# An antibody Fv on the helical face of a STAS domain

Let's begin with the surface the antibody covered. On our target, a bacterial STAS domain-containing protein, it was a mostly helical patch where leucines and alanines lay among polar side chains, bordered by a short loop.

Here is the target: MAIIECQPDLDIAAAATLHRQLLDALQTQQPLEIDGRAVRKIHTAVLQLFLSLMNEAKARAVPVHWRNPSPALLEGARLLGLAEPLGLEPDAGSR

And here is the starting Fv: VH: QITLKESGPTLVKPTQTLTLTCSFSGFSLSTDGVNAGWIRQPPGKALEWLALILFFGTKSHTTSLKTRLTISKDTSKNQVVLTMTNMDPVDTATYYCARLTSEEEIGGFYFDIWGQGTTVTVSS VL: ELVLTQPPSVSAAPGQKVTISCSGSSSKTGSFGVSWYQQLPGTAPKLLIYDNNKRPSGIPDRFSGSKSGTSATLGITGLQTGDEADYYCGTYEFTRMAWVFGGGTELTVL

Here is the predicted structure of the unmutated complex.
Amino acid sequence: MAIIECQPDLDIAAAATLHRQLLDALQTQQPLEIDGRAVRKIHTAVLQLFLSLMNEAKARAVPVHWRNPSPALLEGARLLGLAEPLGLEPDAGSR
Amino acid sequence: QITLKESGPTLVKPTQTLTLTCSFSGFSLSTDGVNAGWIRQPPGKALEWLALILFFGTKSHTTSLKTRLTISKDTSKNQVVLTMTNMDPVDTATYYCARLTSEEEIGGFYFDIWGQGTTVTVSS
Amino acid sequence: ELVLTQPPSVSAAPGQKVTISCSGSSSKTGSFGVSWYQQLPGTAPKLLIYDNNKRPSGIPDRFSGSKSGTSATLGITGLQTGDEADYYCGTYEFTRMAWVFGGGTELTVL
């Protein structure tokens, strides 16, 4: 199990380090969890990065799950219509 | 003061490979997180988007030309480079590079700064 | 793939108002903002409107943008002969990481 903990401000400056961490985790072929609890702000371009990750993980058959996505992360994804492709279900509660 | 400038040959022969360079001034490709694209316009015709390179390195190309196009960054020269293989007279156009920008928070993408363009003629 | 459709041409007299439409083929048209570009004769395109209705610094407020559903509209009031240009709408198709331009609209000021 690989775990990535998101920083509070996911802006362009944070994205290069995040991208490298995500690619390294995918190469392990282990299930990946992304902890979104700290996310306070997220740039649209970082949402693009996460979508690119989901596409790559699907191509490699690597499961990716969110842990504790913050309200800011969920709102950003929902406003852009990306909640489903990012695996961020806004009102499911549980499955 | 941020500017973009296209450079490359103005005349190429059919079947040759075109290489165009977009030089960035006023910010750094390695530290400023720049998205960039190439757009062309044949004489008297509409703008045609060709390729994008995103700040994290992912690339996309217009579907009809993707086997002929390569886009890359040369951070040491602060440049974005477009290569287009097997040139044909129908590829005669003005070629523009442009910065693709988004607002700091949630917002859309848009081309906010354009180069002046460089005209490429493909002729025997 | 997303397609943006514009009328090929529009015309109006100096001082009048004109609108230019941009119709998208997908329900997600403009979710990531529609932008408008002005191309004066012999020049590079210039950003005129971004995020559906925002103006960059230096663009006068007689240029306006709006979006309703899958359609975007550029409005120009107080037309001047210097507004004679080609106008393009554009948007980002997020899932394909691809840009889409409309076919362009030639504005003639009569």
């Amino acid at each position: 199990m690989a775990i990535i903990e998101c920083q509070p401000d996911l802006d362009i400056a944070a994205a290069a380090t995040l991208h490298r961490q995500l690619l390294d985790a995918l190469q392990t072929q282990q299930p990946l969890e992304i902890d979104g609890r700290a996310v306070r702000k997220i740039h649209t371009a970082v949402l693009q990065l996460f979508l690119s990750l989901m596409n790559e993980a699907k191509a490699r058959a690597v499961p990716v799950h969110w842990r504790n996505p913050s309200p800011a992360l969920l709102e950003g994804a929902r406003l852009l219509g990306l909640a489903e492709p990012l695996g961020l279900e806004p009102d499911a509660g549980s499955r | 003061q941020i500017t973009l400038k296209e450079s490359g040959p103005t005349l190429v022969k059919p079947t040759q490979t075109l290489t165009l360079t977009c030089s960035f001034s006023g910010f750094s490709l390695s530290t400023d997180g720049v998205n960039a694209g190439w757009i062309r316009q044949p004489p008297g015709k509409a703008l045609e988007w060709l390729a994008l390179i995103l700040f994290f390195g992912t690339k996309s190309h217009t579907t009809s030309l993707k086997t002929r196009l390569t886009i890359s960054k040369d951070t040491s020269k602060n440049q974005v480079v477009l290569t287009m293989t097997n040139m044909d007279p129908v590829d005669t156009a003005t070629y523009y590079c442009a910065r693709l920008t988004s607002e700091e928070e949630i917002g859309g993408f848009y081309f906010d700064i354009w180069g002046q363009g460089t005209t490429v003629t493909v002729s025997s | 793939e997303l397609v943006l459709t514009q009328p090929p041409s529009v015309s109006a007299a100096p001082g009048q108002k004109v609108t230019i439409s941009c119709s998208g083929s997908s329900s997600k048209t403009g979710s990531f903002g529609v932008s408008w570009y002005q191309q004066l004769p012999g020049t590079a395109p210039k950003l005129l409107i971004y995020d559906n209705n925002k103006r960059p610094s230096g663009i006068p407020d007689r240029f306006s943008g709006s979006k309703s559903g899958t359609s975007a509209t550029l409005g120009i009031t107080g037309l001047q002969t210097g507004d004679e240009a080609d106008y393009y709408c554009g948007t980002y198709e997020f899932t394909r990481m691809a840009w889409v331009f409309g076919g362009g609209t030639e504005l003639t000021v009569l």

Nothing was tested at the bench, so every structure and binding outcome was a computed prediction. Numbering runs sequentially along each chain, without an antibody scheme. Each variant was built on the best design so far, which I'll call the reference.

## Heavy-chain CDR-H2 and CDR-H1

For the heavy-chain F56→N variant, predicted binding deteriorated sharply. The phenylalanine had rested against target H19, Q48, L49 and S52, whereas with asparagine the complex could not be placed reliably. A small amide was presumably a poor substitute for that broad ring.

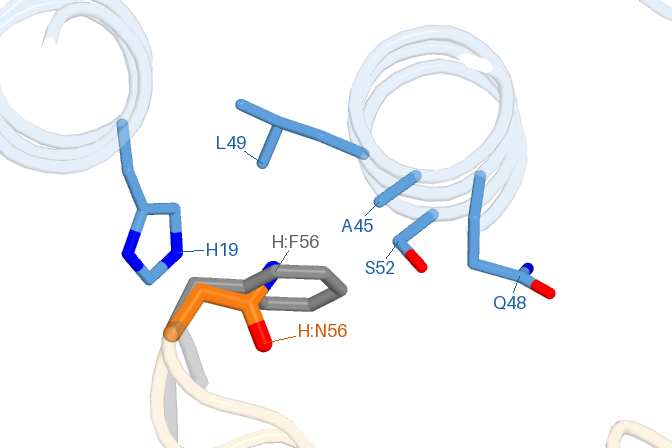
Heavy-chain F56→N is overlaid on the reference pose near target H19, Q48, L49 and S52, with the old side chain gray, the new one orange and target residues blue. Only one of the repeated predictions is pictured each time, with dashes for its possible hydrogen bonds; the discussion ignores those that don't recur across predictions.

When heavy-chain A36→V was introduced, modelled binding improved, and this became the reference. Neither residue kept in contact with the target, so the contacts did not explain the gain.

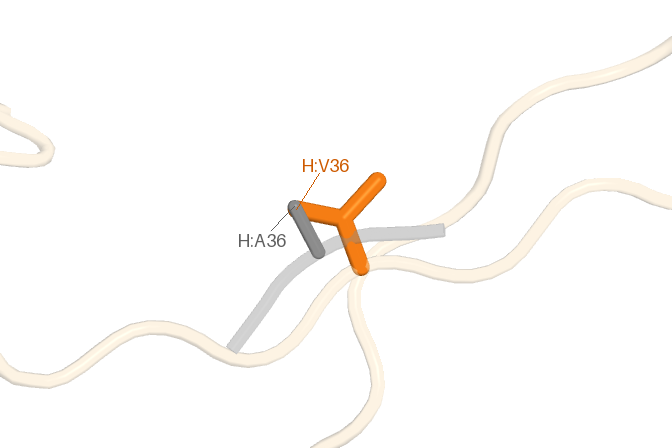
Heavy-chain A36→V is shown, with no target residue near enough to draw.

## CDR-H3 and the light-chain loops

Engineered in together, heavy-chain S102→V and light-chain S31→I tightened predicted binding, and both were kept. Where serine had grazed target H43, T44 and A45, valine settled against H43 and T44. The light-chain isoleucine, like its predecessor, only skimmed the area around target L79 and L80. Heavy-chain E105 gained a backbone hydrogen bond with target T44, while heavy-chain E103 lost one to H43. Valine's closer fit may have helped, but neither mutation was tried alone.

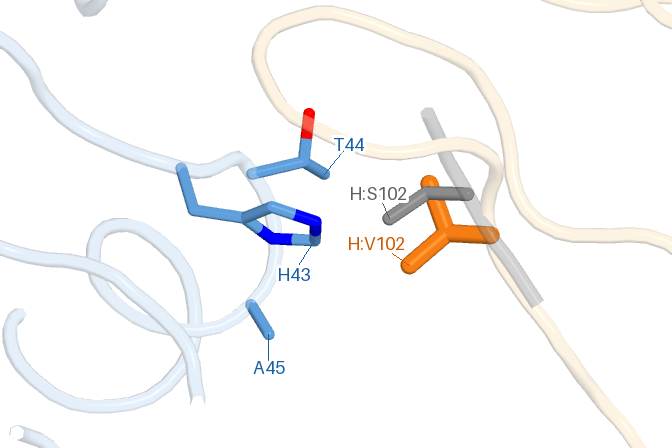
Heavy-chain S102→V is shown beside target H43, T44 and A45.

The heavy-chain E104→Q form was predicted to grip far less tightly. Glutamine lay more closely against target H43 than glutamate had, but light-chain F94 came away from target T44. Removing the charge may have mattered, although the contacts hardly explained so large a loss.

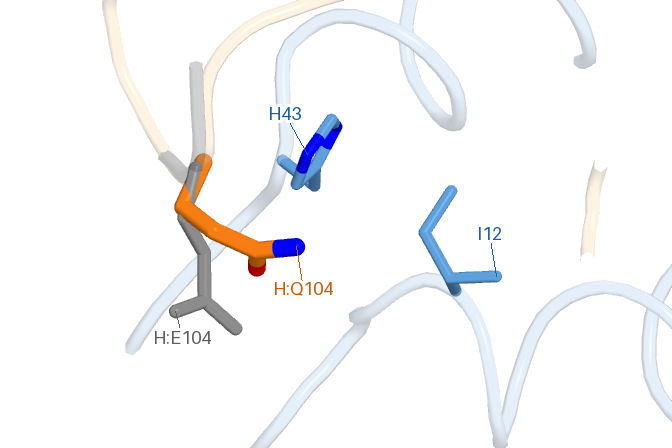
Heavy-chain E104→Q is shown near target I12 and H43.

For light-chain T95→I, computed binding deteriorated. Both side chains met target L51 and P85. Elsewhere, target T44 lost bonds to heavy-chain E105 and G107 and its contact with light-chain F94, while gaining other partners, so the cost may have been indirect.

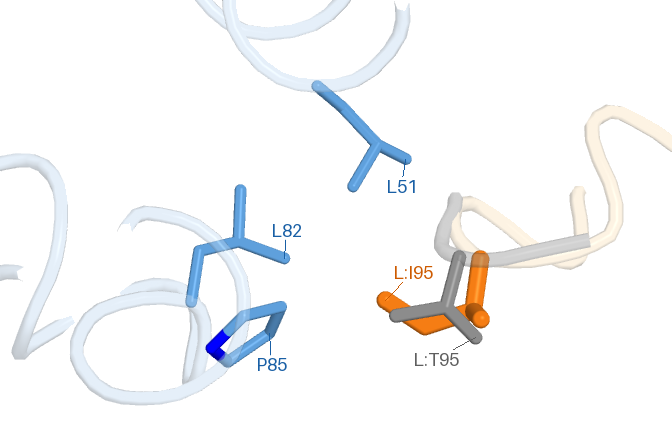
Light-chain T95→I is shown with target L51, L82 and P85.

When heavy-chain V102→K was introduced, predicted binding was greatly weakened. Valine had sat against target H43 and T44, and lysine left no trustworthy binding arrangement. A long, charged side chain was probably hard to accommodate there.

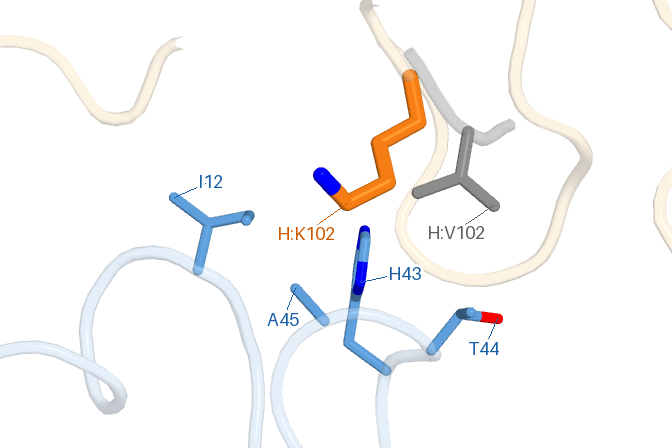
Heavy-chain V102→K is shown among target I12, H43, T44 and A45.

The heavy-chain I106→N mutation loosened modelled binding severely. Isoleucine had covered target G76, L79 and L80, but with asparagine the antibody's placement became uncertain. That greasy patch likely offered an amide little in return for shedding its water.

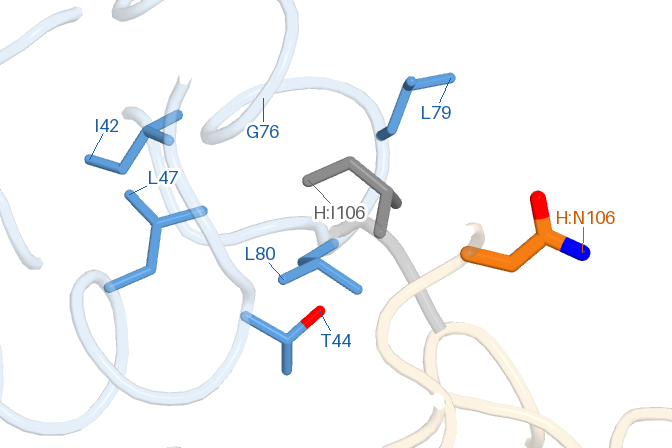
Heavy-chain I106→N is overlaid on the reference pose near target G76, L79 and L80.

## Around target L80, Q48 and K41

The light-chain G33→Y form was predicted to grip much more tightly, and it became the reference. Glycine had made no lasting contact, and tyrosine merely brushed target L80. But notice the surroundings: heavy-chain T58 gained a hydrogen bond to target S52, heavy-chain F109 reached target Q48, and light-chain F32 reached target L79. Some contacts went, including that of heavy-chain I106 with target L80. Perhaps the ring worked by reseating the loops.

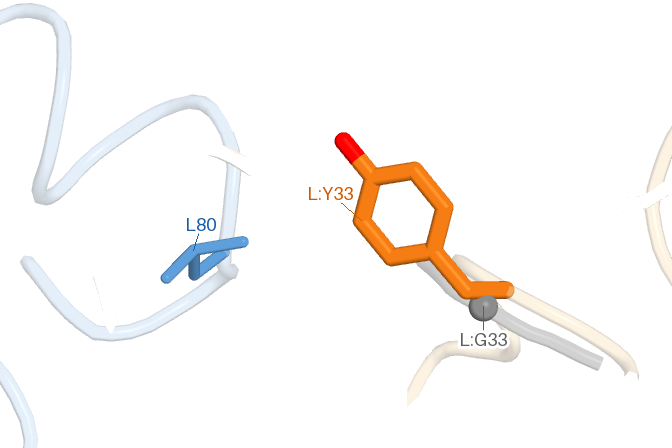
Light-chain G33→Y is shown beside target L80.

For the light-chain Y92→E variant, expected binding declined. Tyrosine had both leaned on target Q48 and hydrogen-bonded to it. Glutamate kept only a hydrogen bond, and light-chain F94 lost its backbone bond to Q48. The ring itself apparently contributed.

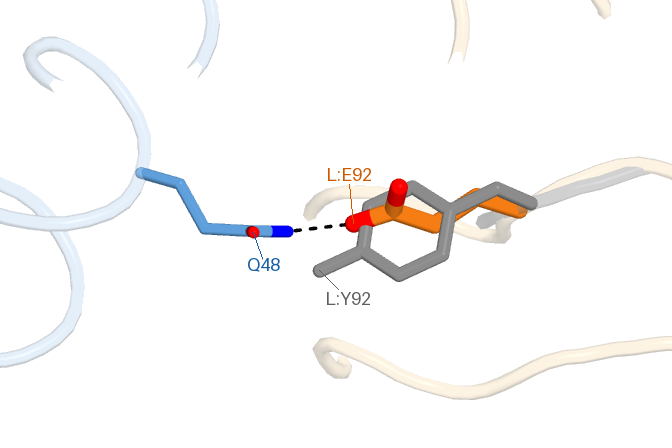
Light-chain Y92→E is shown next to target Q48.

When heavy-chain E105→D was introduced, predicted binding was left essentially unchanged, and the reference kept glutamate. Aspartate preserved the backbone bonds with target T44, lost a hydrogen bond to the target I42 backbone and formed a salt bridge with target K41. The exchange seems to have been about even.

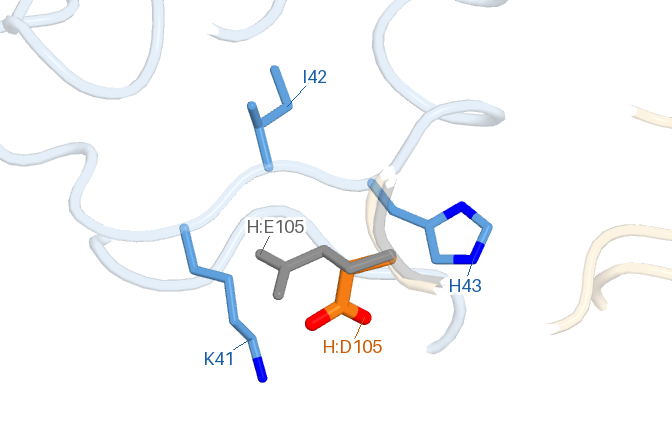
Heavy-chain E105→D is shown along target K41, I42 and H43.

Engineered into the reference, light-chain M97→R loosened computed binding. Methionine had stretched across target Q48, L51 and S52, whereas arginine held on to Q48 alone, and the bond from heavy-chain T58 to target S52 disappeared. A flexible, uncharged side chain may have better suited the leucine there.

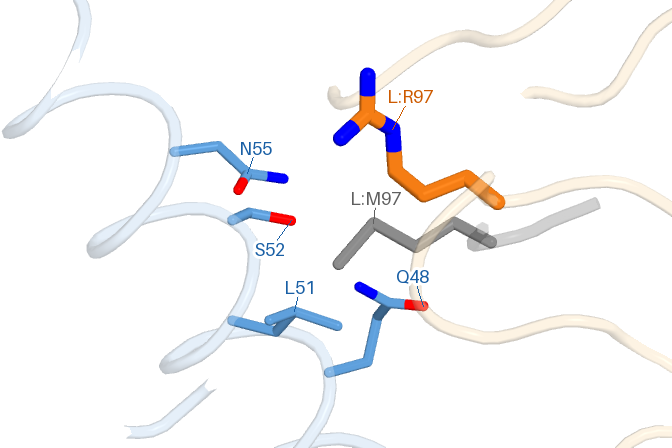
Light-chain M97→R is shown with target Q48, L51, S52 and N55.

## The aromatic residues of CDR-H2 and CDR-L3

The form carrying heavy-chain F55→T and G107→R was predicted to grip far less tightly. Threonine gave up the ring's contacts with target I12, A15 and A45, while arginine retained glycine's backbone bond to target T44. Uncovering that nonpolar patch was a plausible cause, though arginine's bulk could also have hurt.

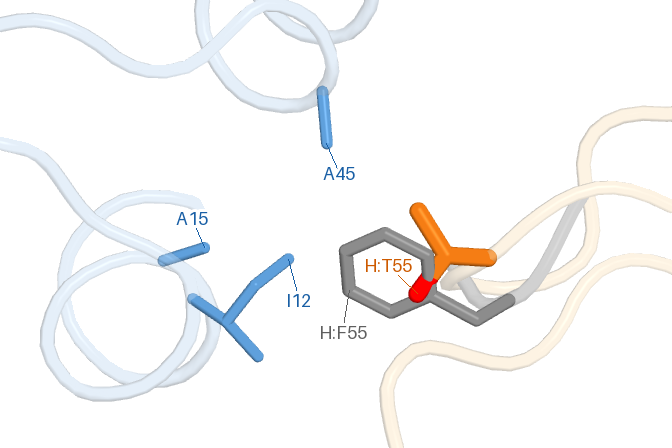
Heavy-chain F55→T is shown facing target I12, A15 and A45.

For light-chain F94→W, modelled binding deteriorated steeply. Tryptophan kept the contacts with target T44, Q48, L80 and L82 and added L51, but the backbone bond to Q48 vanished. Light-chain M97 also lost target L51, and heavy-chain T58 lost its bond to target S52. The larger ring may have displaced its neighbors.

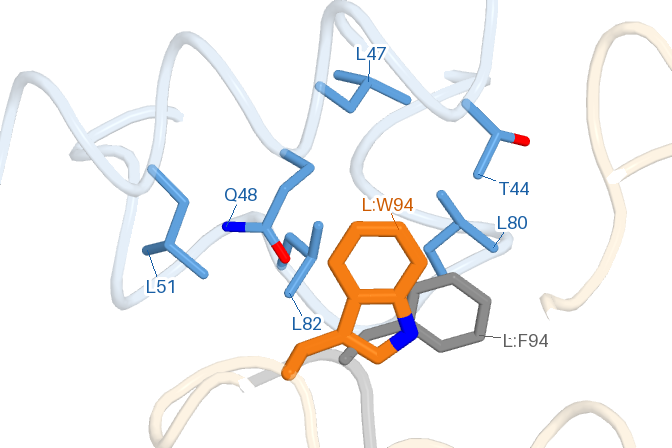
Light-chain F94→W is shown among target T44, Q48, L51, L80 and L82.

When heavy-chain F56→Q was introduced, predicted binding was drastically weakened. The ring had spanned target H19, Q48, L49 and S52, and without it no dependable complex emerged. Although longer than asparagine, glutamine seemed no more able to replace an aromatic surface.

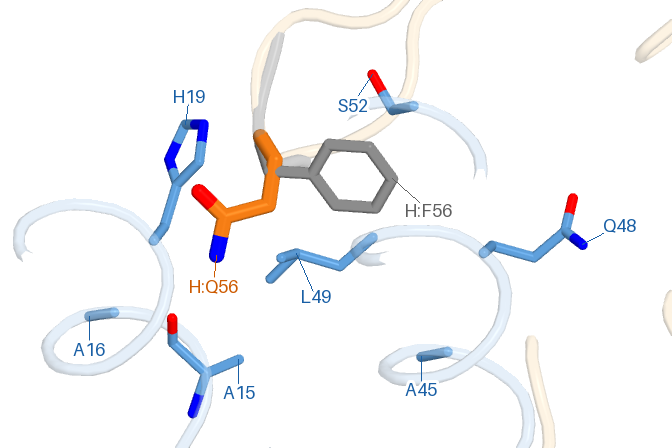
Heavy-chain F56→Q is overlaid on the reference pose near target H19, Q48, L49 and S52.

Together, heavy-chain G33→Y and F56→Y loosened expected binding. The tyrosine at 33 lay against target I12 and A13, where glycine had only grazed I12. The tyrosine at 56 kept target H19 and L49 but lost Q48 and S52. Its hydroxyl may have shifted the ring, though the two mutations' effects could not be separated.

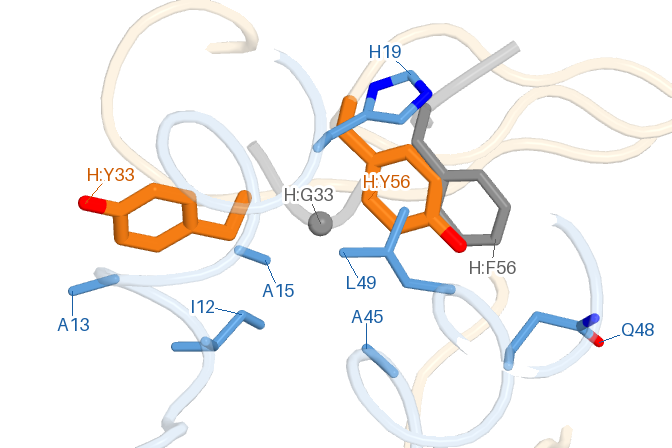
Heavy-chain F56→Y and G33→Y are shown with target I12, A13, H19, Q48 and L49.

The form with heavy-chain V102→Y and light-chain Y92→E was computed to grip less tightly. The new tyrosine extended valine's contacts to target A45 and Q48, hydrogen-bonding to the latter. However, light-chain E92 made no lasting contact, and heavy-chain E105 lost its backbone bonds with target T44. Y92→E had already been unfavorable alone, and the added tyrosine did not rescue it.

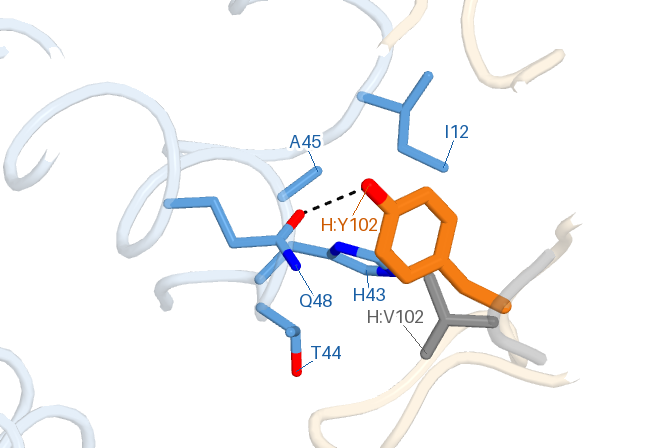
Heavy-chain V102→Y is shown beside target H43, T44, A45 and Q48.

For the variant with light-chain F94→V and T95→S, predicted binding fell sharply. Of the ring's partners, valine reached only target L82, and serine lost threonine's faint contacts around target L51 and P85. Both side chains shrank, probably leaving too little to fill this surface.

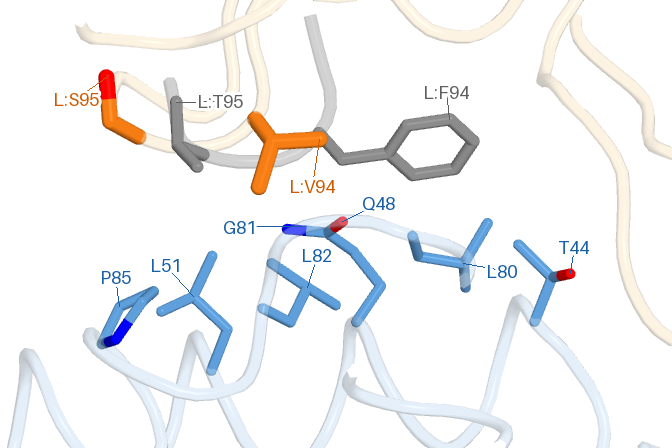
Light-chain F94→V and T95→S are shown with target T44, Q48, L51, L80, L82 and P85.

When heavy-chain F55→I and light-chain M97→W were introduced, modelled binding was greatly weakened. Tryptophan kept methionine's contacts, reached target N55 and hydrogen-bonded to target S52. Isoleucine, like threonine before it, lost hold of target I12, A15 and A45. That suggested a need for the ring's reach, but heavy-chain F55 was never changed alone.

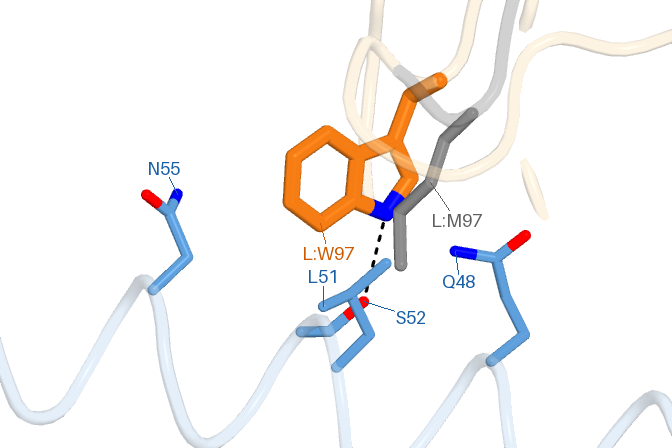
Light-chain M97→W is shown against target Q48, L51, S52 and N55.

## The whole interface

The best design carried heavy-chain A36→V and S102→V with light-chain S31→I and G33→Y. It was predicted to bind far better than the start, with a confidently modelled interface.

Here is its sequence: VH: QITLKESGPTLVKPTQTLTLTCSFSGFSLSTDGVNVGWIRQPPGKALEWLALILFFGTKSHTTSLKTRLTISKDTSKNQVVLTMTNMDPVDTATYYCARLTVEEEIGGFYFDIWGQGTTVTVSS VL: ELVLTQPPSVSAAPGQKVTISCSGSSSKTGIFYVSWYQQLPGTAPKLLIYDNNKRPSGIPDRFSGSKSGTSATLGITGLQTGDEADYYCGTYEFTRMAWVFGGGTELTVL

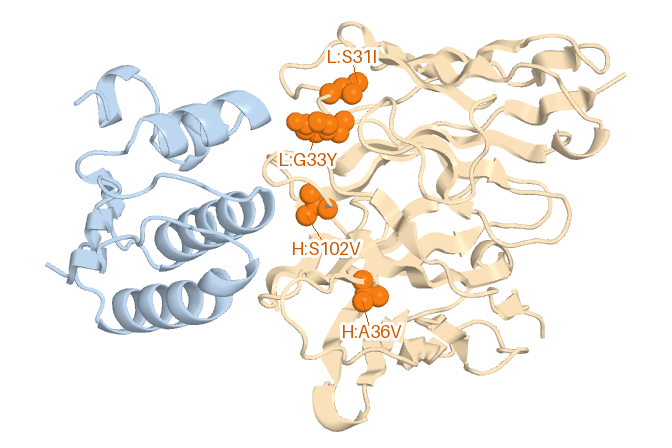
The whole final complex is shown with the target pale blue, the binder pale orange and the side chains that differ from the start as orange spheres.

So what did this target want? At the polar center, the predictions favored backbone hydrogen bonds from heavy-chain E105 and G107 to target T44, with either acidic residue acceptable at 105. Nearby they preferred glutamate to glutamine at heavy-chain 104, and compact valine to lysine at heavy-chain 102. Around target Q48, they favored light-chain Y92 for its ring and hydrogen bond, light-chain F94 for its size, and light-chain M97 as an uncharged span toward target L51.

On the flanks, they favored nonpolar cover: heavy-chain F56 over target H19 and L49, heavy-chain I106 by target L79, and probably heavy-chain F55 over target I12 and A15. They also rewarded valine at heavy-chain 36 and tyrosine at light-chain 33, despite little or no direct contact.

They argued against amides in place of those hydrophobic residues, new charges beside target Q48, and a larger ring at light-chain 94. A side chain's extra contacts were no guarantee of better predicted binding when its neighbors lost theirs.